# Reading a nanobody interface on a bacterial histidine kinase

The target is a histidine kinase from Phyllobacterium brassicacearum, possibly just one domain of it. The site is mostly helical, with a hydrophobic patch bordered by glutamates and a short loop. The binder is a nanobody. Every structure and binding effect here is computed, and nothing has been measured.

Target sequence: MPQQVSMAFALPGGEKSTPSRNRPIDLVHLTRETFGNRALEIEILNLFSRQICGIVDRLAHANPDDRVRLAKSLKGSARAIGAFRVAEMAEAVEQAPSDLRKIKDLRPVIDDTRDYIAAITR

Starting nanobody: QVQLVESGGALVQPGGSLRLSCAASGFTYRLSIMRWYRQAPGKEREWVAGMVTFLGDPSYEDSVKGRFTISRDDARNTVYLQMNSLKPEDTAVYYCNVHGRRQYWGQGTQVTVSS

Structure prediction before any mutation:
């Protein structure tokens, strides 16, 4: 009944995606960390979405020392939520703060993550 | 059982400072939202400040921005509200709130700002 393409865009992970790498947020992790409290999950997800709005531009305009601090903060927040792809890319920025390509590569991951949060919190 | 106990409320002069503490017992460090609220006599309880565990980037009600700072000490299992440049309008009972497995509330601590 549901189309495979529609299900992939409406739900985390599709038939063709690798399970853990294509999910912007590991919902099992998030549910565990929020005690199964759905209201808390939604509130934290929306706060995270607001936190990461514009983060790529903030990283790009920061000097290297501030960039490391921002990237470290993003990494910690992302790990706590279960946004492990964001965390991985934030770590790459933290370790190579002068490599602006890593910041540029972060943008589609941030956009995908925010879209995913919007889809699962409506 | 999770219990929250606020302390540090006192009578202070305008322009003074106080640090409120919210000691939690039975609380585990998982994702949760920690907040301070206050209620002045005859008024509704209002949100003052909040933060999420492990997420830096605390938030504040506009009238306290720049004067109040929320923070936490994981080792002491305690949330703080540092209040600087206190005004008579800050007079209220201050309540600690945690949204974790459920909503938890402390019993409040009185802050009075008066000459």

Numbering runs sequentially along each chain, without an antibody scheme. Each round edits the binder and is compared with the parent, the best design so far.

## 1. What happens when two CDR1 arginines are replaced?

In R30I/R35N, Arg30 had hydrogen bonded to the backbone of target Arg32 and rested against Glu33 and Phe35. Binder Arg35 had a salt bridge to target Glu43.

Result: A large predicted loss, with no reliable binding pose. Losing these polar anchors is a plausible cause, though the edits cannot be separated.

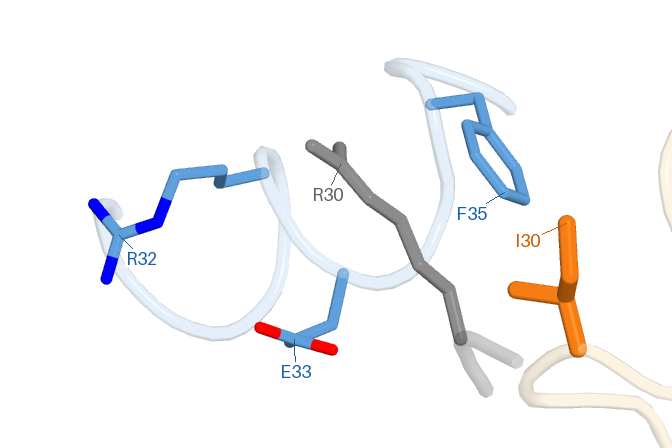
R30I near target Arg32, Glu33 and Phe35, with the old side chain gray, the new one orange and target residues blue. The close-ups each come from a single predicted structure, whose polar contacts are dashed; only those that persist from model to model count as bonds in the text.

## 2. How does isoleucine compare with histidine in CDR3?

H99I replaces a histidine that hydrogen bonds to target Asn37 and Glu43 and lies against Ala39 and Leu40.

Result: The edit is expected to hurt badly, and the binder finds no dependable placement. A branched side chain may fit poorly where a flat ring sat.

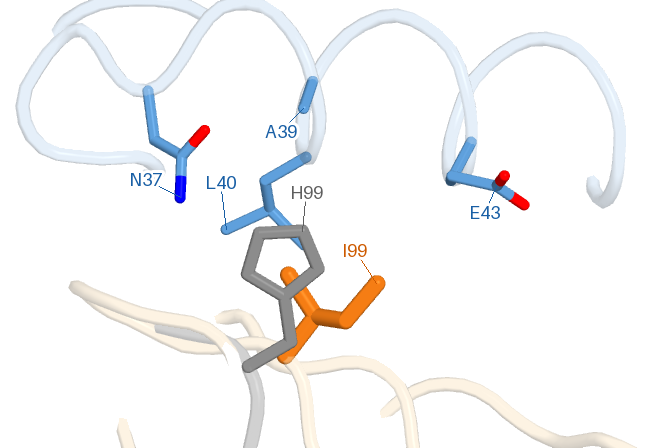
H99I with target Asn37, Ala39, Leu40 and Glu43.

## 3. What does a positive charge do at position 54?

F54R changes a CDR2 phenylalanine that only grazes target Ser77 and Ala80.

Result: A predicted gain, and this becomes the parent. Arg54 forms a salt bridge with target Glu33 and rests against Ala80. Its length and charge probably let it use an acidic partner that phenylalanine could not.

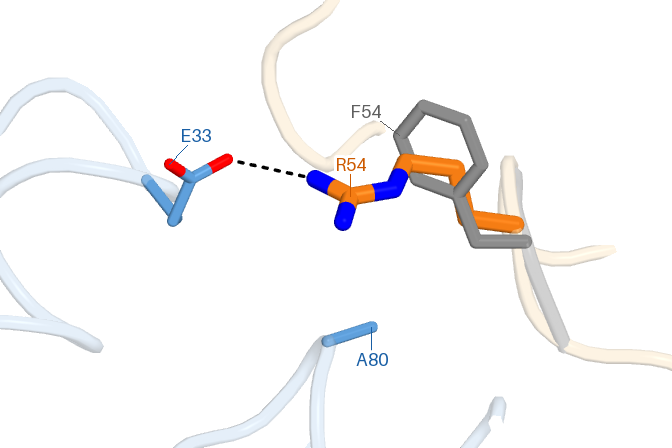
F54R with target Glu33 and Ala80.

## 4. What if phenylalanine returns alongside a CDR3 edit?

R54F/Q103N replaces the arginine paired with target Glu33 and shortens Gln103, which has no lasting target contact.

Result: The pair is computed to be unfavorable. Phe54 merely brushes target Gly76 and Ala80, and Asn103 stays out of contact. The missing salt bridge is the likely cause, consistent with round 3.

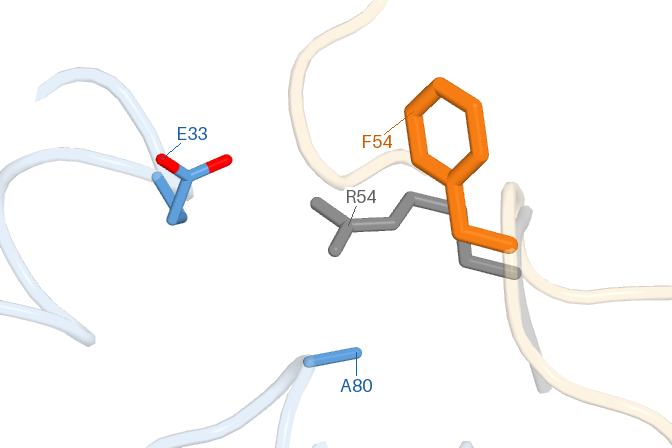
R54F with target Glu33 and Ala80.

## 5. How do larger side chains fare at 32 and 100?

S32R/G100S changes Ser32, which skims target Leu40 and Ile44, and Gly100, whose backbone hydrogen bonds to target Asn37.

Result: This is expected to hurt considerably. Ser100 keeps that bond, while binder Arg32 finds no stable partner. Despite new hydrophobic contacts elsewhere, binder Leu31 loses its backbone bond to target Glu33, and Arg30 leaves target Phe35. Either edit may have displaced CDR1.

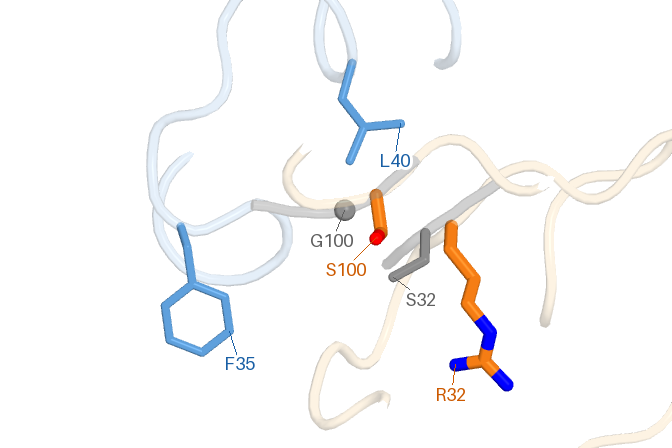
G100S and S32R with target Phe35 and Leu40.

## 6. What follows from changing two charged CDR2 residues?

R54F/D57T replaces Arg54, the partner of target Glu33, and Asp57, which lightly touches target Gln51.

Result: The predicted loss is large. Phe54 now nestles against target Ile44, Ser77, Ala80 and Ile81, while Thr57 grazes Gln51 and Ser73. The extra packing apparently cannot replace the salt bridge, though D57T may also contribute.

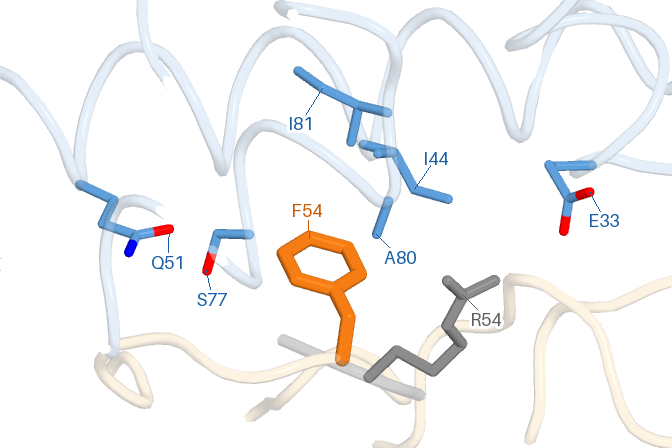
R54F with target Glu33, Ile44, Gln51, Ser77, Ala80 and Ile81.

## 7. Does the identity of position 58 matter?

P58T replaces a CDR2 proline that makes no consistent contact with the target.

Result: It is computed to be strongly unfavorable. Thr58 also stays clear, and binder Leu55 even gains a backbone hydrogen bond to target Ser77. Contacts do not explain this, but proline's restricted backbone may help shape the loop.

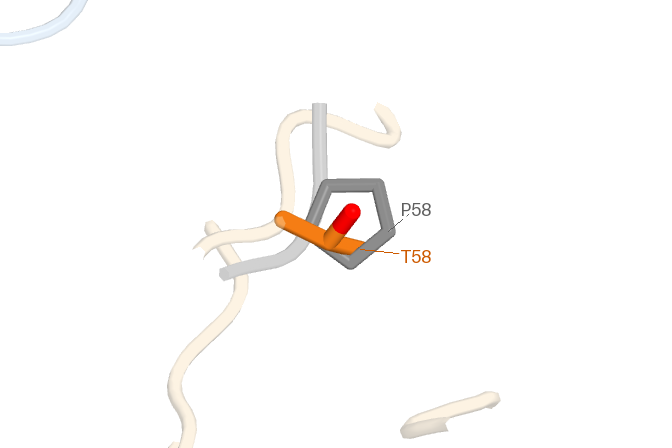
P58T, with no target residue close enough to draw.

## 8. What does the side chain at 35 contribute?

R35G removes the binder side chain that forms a salt bridge with target Glu43.

Result: A predicted loss. Gly35 makes no lasting contact, and since this edit stands alone, it suggests that the charge pair is useful.

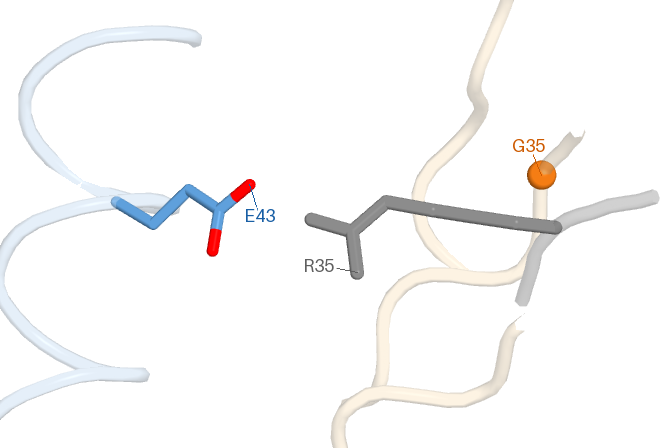
R35G with target Glu43.

## 9. How do glutamate at 33 and lysine at 54 fare?

In I33E/R54K, binder Ile33 had lain against target Leu40, Glu43 and Ile44, while Arg54 had paired with target Glu33.

Result: The combination is expected to hurt severely and yields no trustworthy pose. A carboxylate beside hydrophobic residues and target Glu43 is probably costly, so this says little about lysine alone.

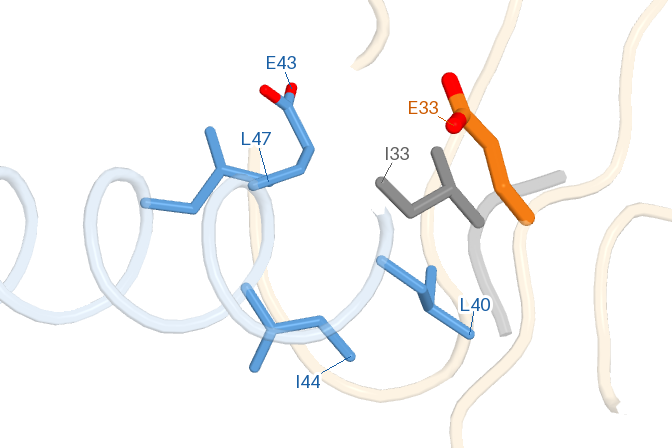
I33E with target Leu40, Glu43, Ile44 and Leu47.

## 10. What do two hydrophobic substitutions do in CDR1?

Y29W/M34L changes Tyr29, which just brushes target Glu33, and Met34, which has no regular target contact.

Result: The pair is expected to help, and both edits carry forward. Neither new residue holds a steady contact, so the interface offers no direct explanation. An effect on CDR1's shape is possible.

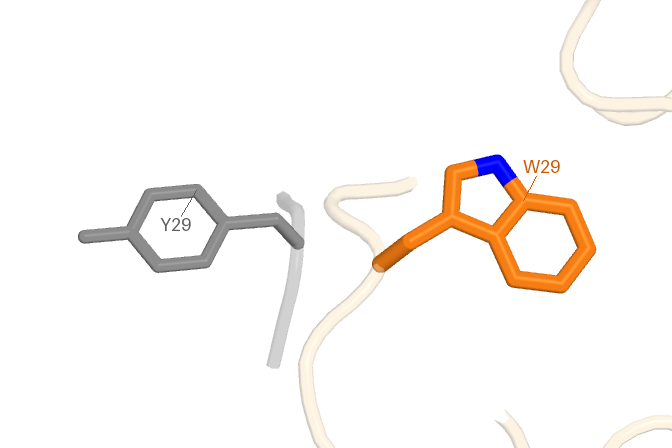
Y29W, with no target residue near enough to show.

## 11. What do proline at 31 and aspartate at 100 do?

L31P/G100D changes Leu31, which bonds backbone to backbone with target Glu33 and contacts Thr34, Ile44, Ala80 and Ile81. Gly100's backbone bonds to target Asn37.

Result: A large predicted loss, without a credible pose. Proline lacks a backbone NH and constrains the chain, which could disrupt the pairing with Glu33. Aspartate may add strain or crowding.

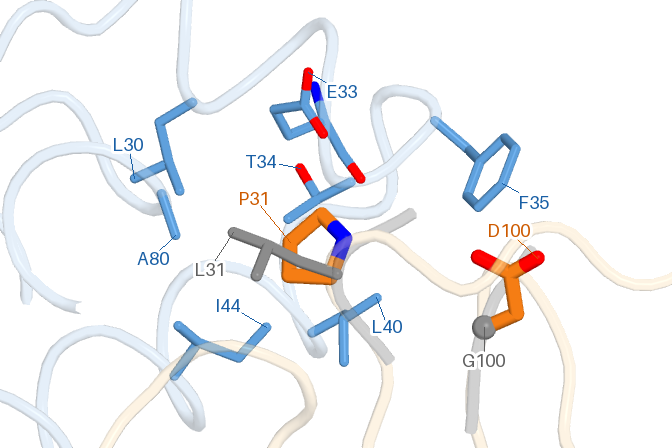
L31P and G100D, laid onto the parent's pose, with target Leu30, Glu33, Thr34, Phe35, Leu40, Ile44 and Ala80.

## 12. How do proline at 53 and phenylalanine at 99 fare?

T53P/H99F replaces Thr53, which has no stable target contact, and His99, which hydrogen bonds to target Asn37 and Glu43.

Result: This is computed to be favorable and becomes the parent. Phe99 lies against target Asn37, Ala39, Leu40 and Glu43, while Pro53 stays out of contact. Binder Leu55 gains target Ile44 as Ile33 loses it, and Leu31 leaves target Thr34.

Given round 2, a flat ring at 99 may matter more than hydrogen bonding. Proline could also stiffen CDR2, so neither edit earns sole credit.

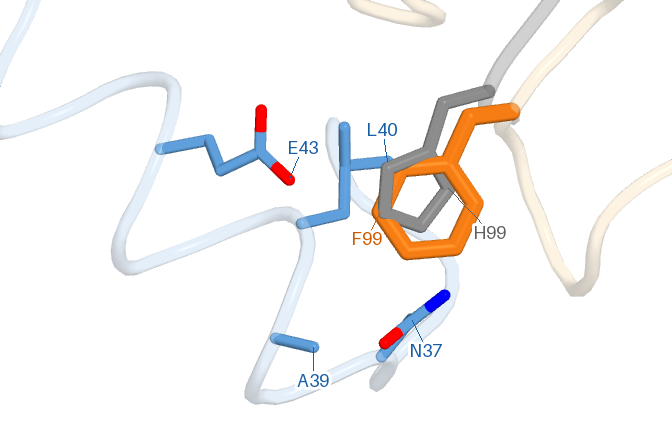
H99F with target Asn37, Ala39, Leu40 and Glu43.

## 13. What happens with serine at 29 and phenylalanine at 54?

W29S/R54F changes Trp29, now grazing target Phe35, and Arg54, which pairs with target Glu33, touches Ala80 and makes a backbone bond to Ser77.

Result: The predicted loss is substantial. Ser29 contacts target Phe35 and Phe54 keeps the backbone bond, but the salt bridge disappears. Binder Arg30 also loses target Arg32, Glu33 and Phe35, suggesting that this whole edge loosens.

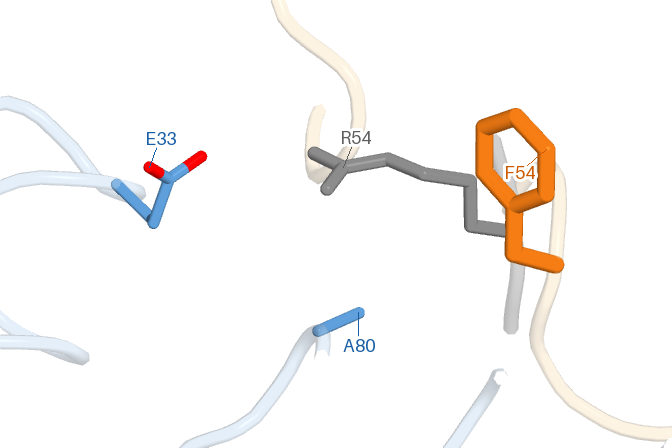
R54F with target Glu33 and Ala80.

## 14. How does reshaping two aliphatic side chains play out?

I33A/L55I trims binder Ile33, which rests on target Leu40 and Glu43. It also swaps Leu55, seated among target Ile44, Leu47, Phe48, Ser77 and Ile81.

Result: These edits are expected to hurt. Ala33 hardly reaches its neighbors, and Ile55 misses Ile44. Binder Gly56 gains a backbone bond to target Gln51, but Arg54's salt bridge and Arg101's backbone bond to target Asn37 are lost. Poorer hydrophobic fit may shift the binder.

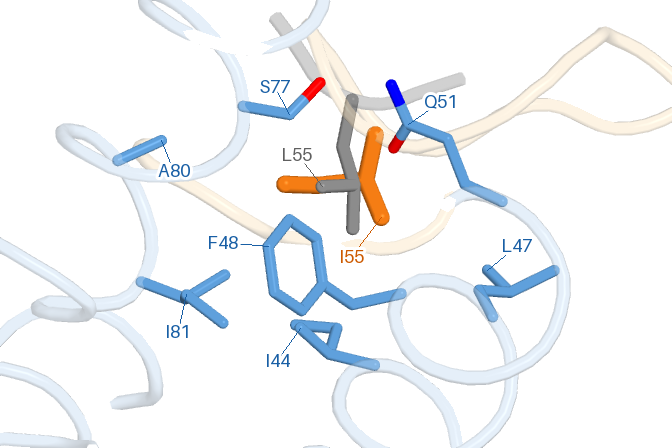
L55I with target Ile44, Leu47, Phe48, Gln51, Ser77, Ala80 and Ile81.

## 15. What do glutamine at 54 and glutamate at 100 do?

R54Q/G100E neutralizes the partner of target Glu33 and adds an acidic side chain to the glycine bonded to target Asn37.

Result: They are computed to be highly unfavorable. Gln54 retains target Ser77 and Ala80 without the salt bridge, and Glu100 keeps the backbone bond and reaches target Phe35. Binder Val52 and Leu55 both leave target Ile44. Making the binder more negative probably suits this glutamate-lined site poorly.

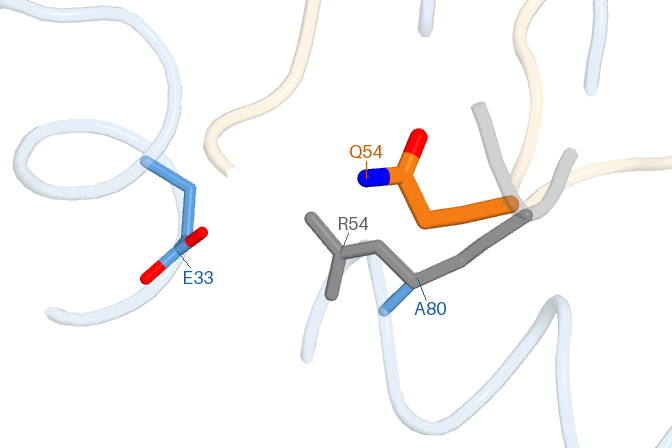
R54Q with target Glu33 and Ala80.

## 16. How does lysine compare with leucine at 55?

L55K puts a charge where leucine meets target Ile44, Leu47, Phe48, Ser77 and Ile81.

Result: A large predicted loss, and the model cannot settle on a pose. Burying lysine in this mostly hydrophobic patch would probably strip away its water without supplying an acidic partner.

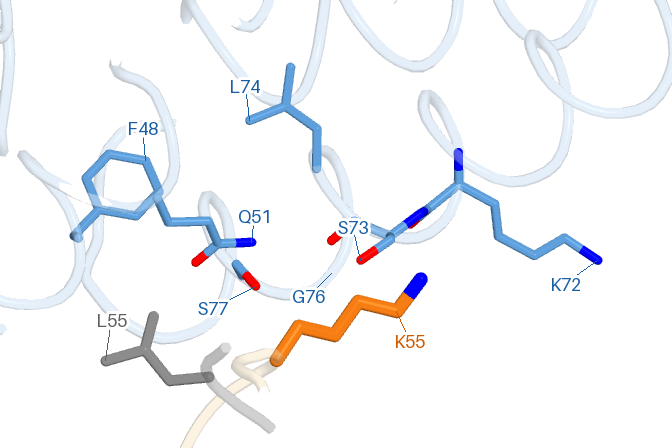
L55K, laid onto the parent's pose, with target Phe48, Gln51, Lys72, Ser73, Leu74, Gly76 and Ser77.

## 17. What about tryptophan at 30 and arginine at 55?

R30W/L55R replaces Arg30, which bonds to the backbone of target Arg32, and Leu55, which occupies the patch around target Phe48.

Result: This is expected to hurt greatly, and no convincing pose emerges. As in round 16, a charge at 55 could be enough, which leaves tryptophan's own effect unknown.

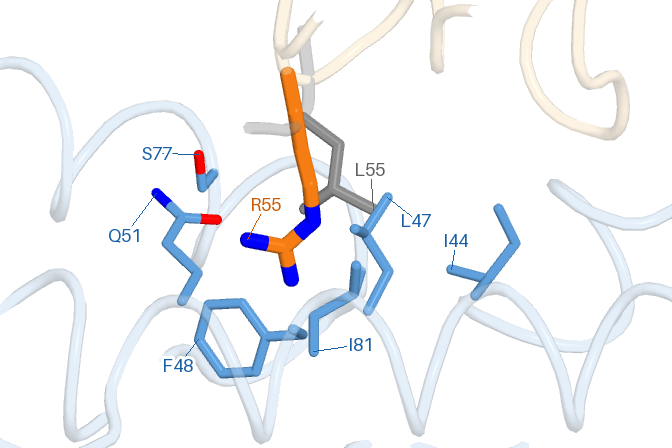
L55R, laid onto the parent's pose, with target Ile44, Leu47, Phe48, Gln51, Ser77 and Ile81.

## 18. What does a methyl group do at position 28?

T28S removes a methyl from a CDR1 threonine that skims target Phe35.

Result: Predicted binding is essentially unchanged, and the parent stays. Ser28 makes the same glancing contact, so the methyl seems to contribute little.

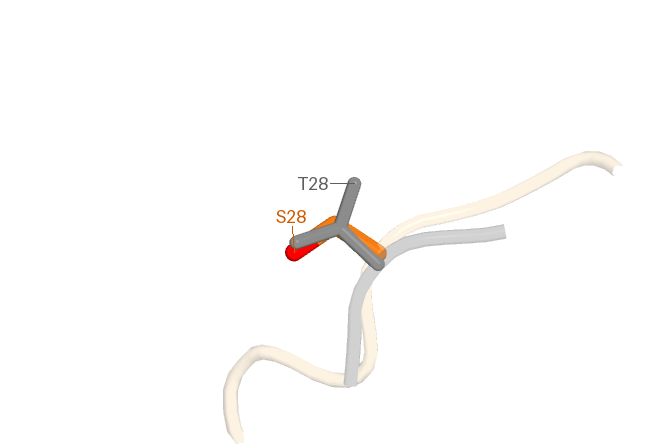
T28S, with no target residue close enough to draw.

## 19. How do aromatic rings fare at 55 and 100?

L55F/G100Y enlarges Leu55, in the target's hydrophobic patch, and Gly100, whose backbone bonds to target Asn37.

Result: The pair is computed to be very unfavorable. Phe55 misses target Ile44, and Tyr100 trades the backbone bond for contact with target Phe35. Binder Ile33 regains Ile44 and Asp57 forms a salt bridge with target Arg58, but Arg30 and Leu31 lose their hydrogen bonds to the target backbone. The added bulk may push CDR1 out of position.

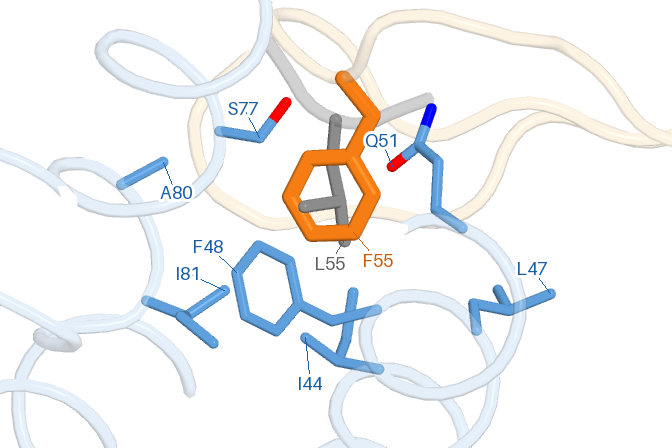
L55F with target Ile44, Leu47, Phe48, Gln51, Ser77, Ala80 and Ile81.

## The best design and what this target wants

The best design comes from round 12 and carries Y29W/M34L/T53P/F54R/H99F. It shows a large predicted gain over the start, with a confidently modelled interface.

Final nanobody: QVQLVESGGALVQPGGSLRLSCAASGFTWRLSILRWYRQAPGKEREWVAGMVPRLGDPSYEDSVKGRFTISRDDARNTVYLQMNSLKPEDTAVYYCNVFGRRQYWGQGTQVTVSS

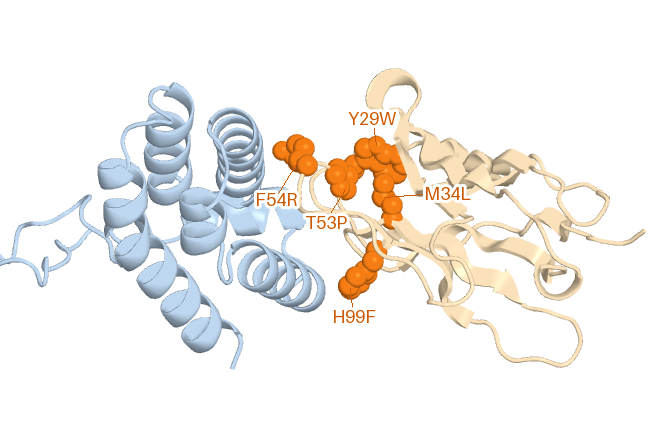
The whole final complex, with the target pale blue, the binder pale orange and side chains that differ from the start as orange spheres.

The predictions favor a hydrophobic center with positive charges at its edges. Binder Leu31, Ile33, Val52 and Leu55 cover the patch formed by target Leu40, Ile44, Leu47, Phe48, Ala80 and Ile81, and leucine is the preferred residue among those tried at 55. Binder Arg35 and Arg54 pair with target Glu43 and Glu33, respectively.

Around that center, the predictions favor keeping Arg30 and Leu31 hydrogen bonded to the target backbone, a flat ring at 99, and the backbones of Gly100 and Arg101 against target Asn37. Pro58 is worth retaining despite its lack of contact. Trp29, Leu34 and Pro53 came in paired edits, so their individual value is uncertain.

The predictions argue against charge in the hydrophobic patch, removing either salt bridge, and proline at 31 or side chains at 100, though those last two were never tested alone. Extra contacts are not expected to help when they come at the cost of the existing salt bridges and backbone bonds.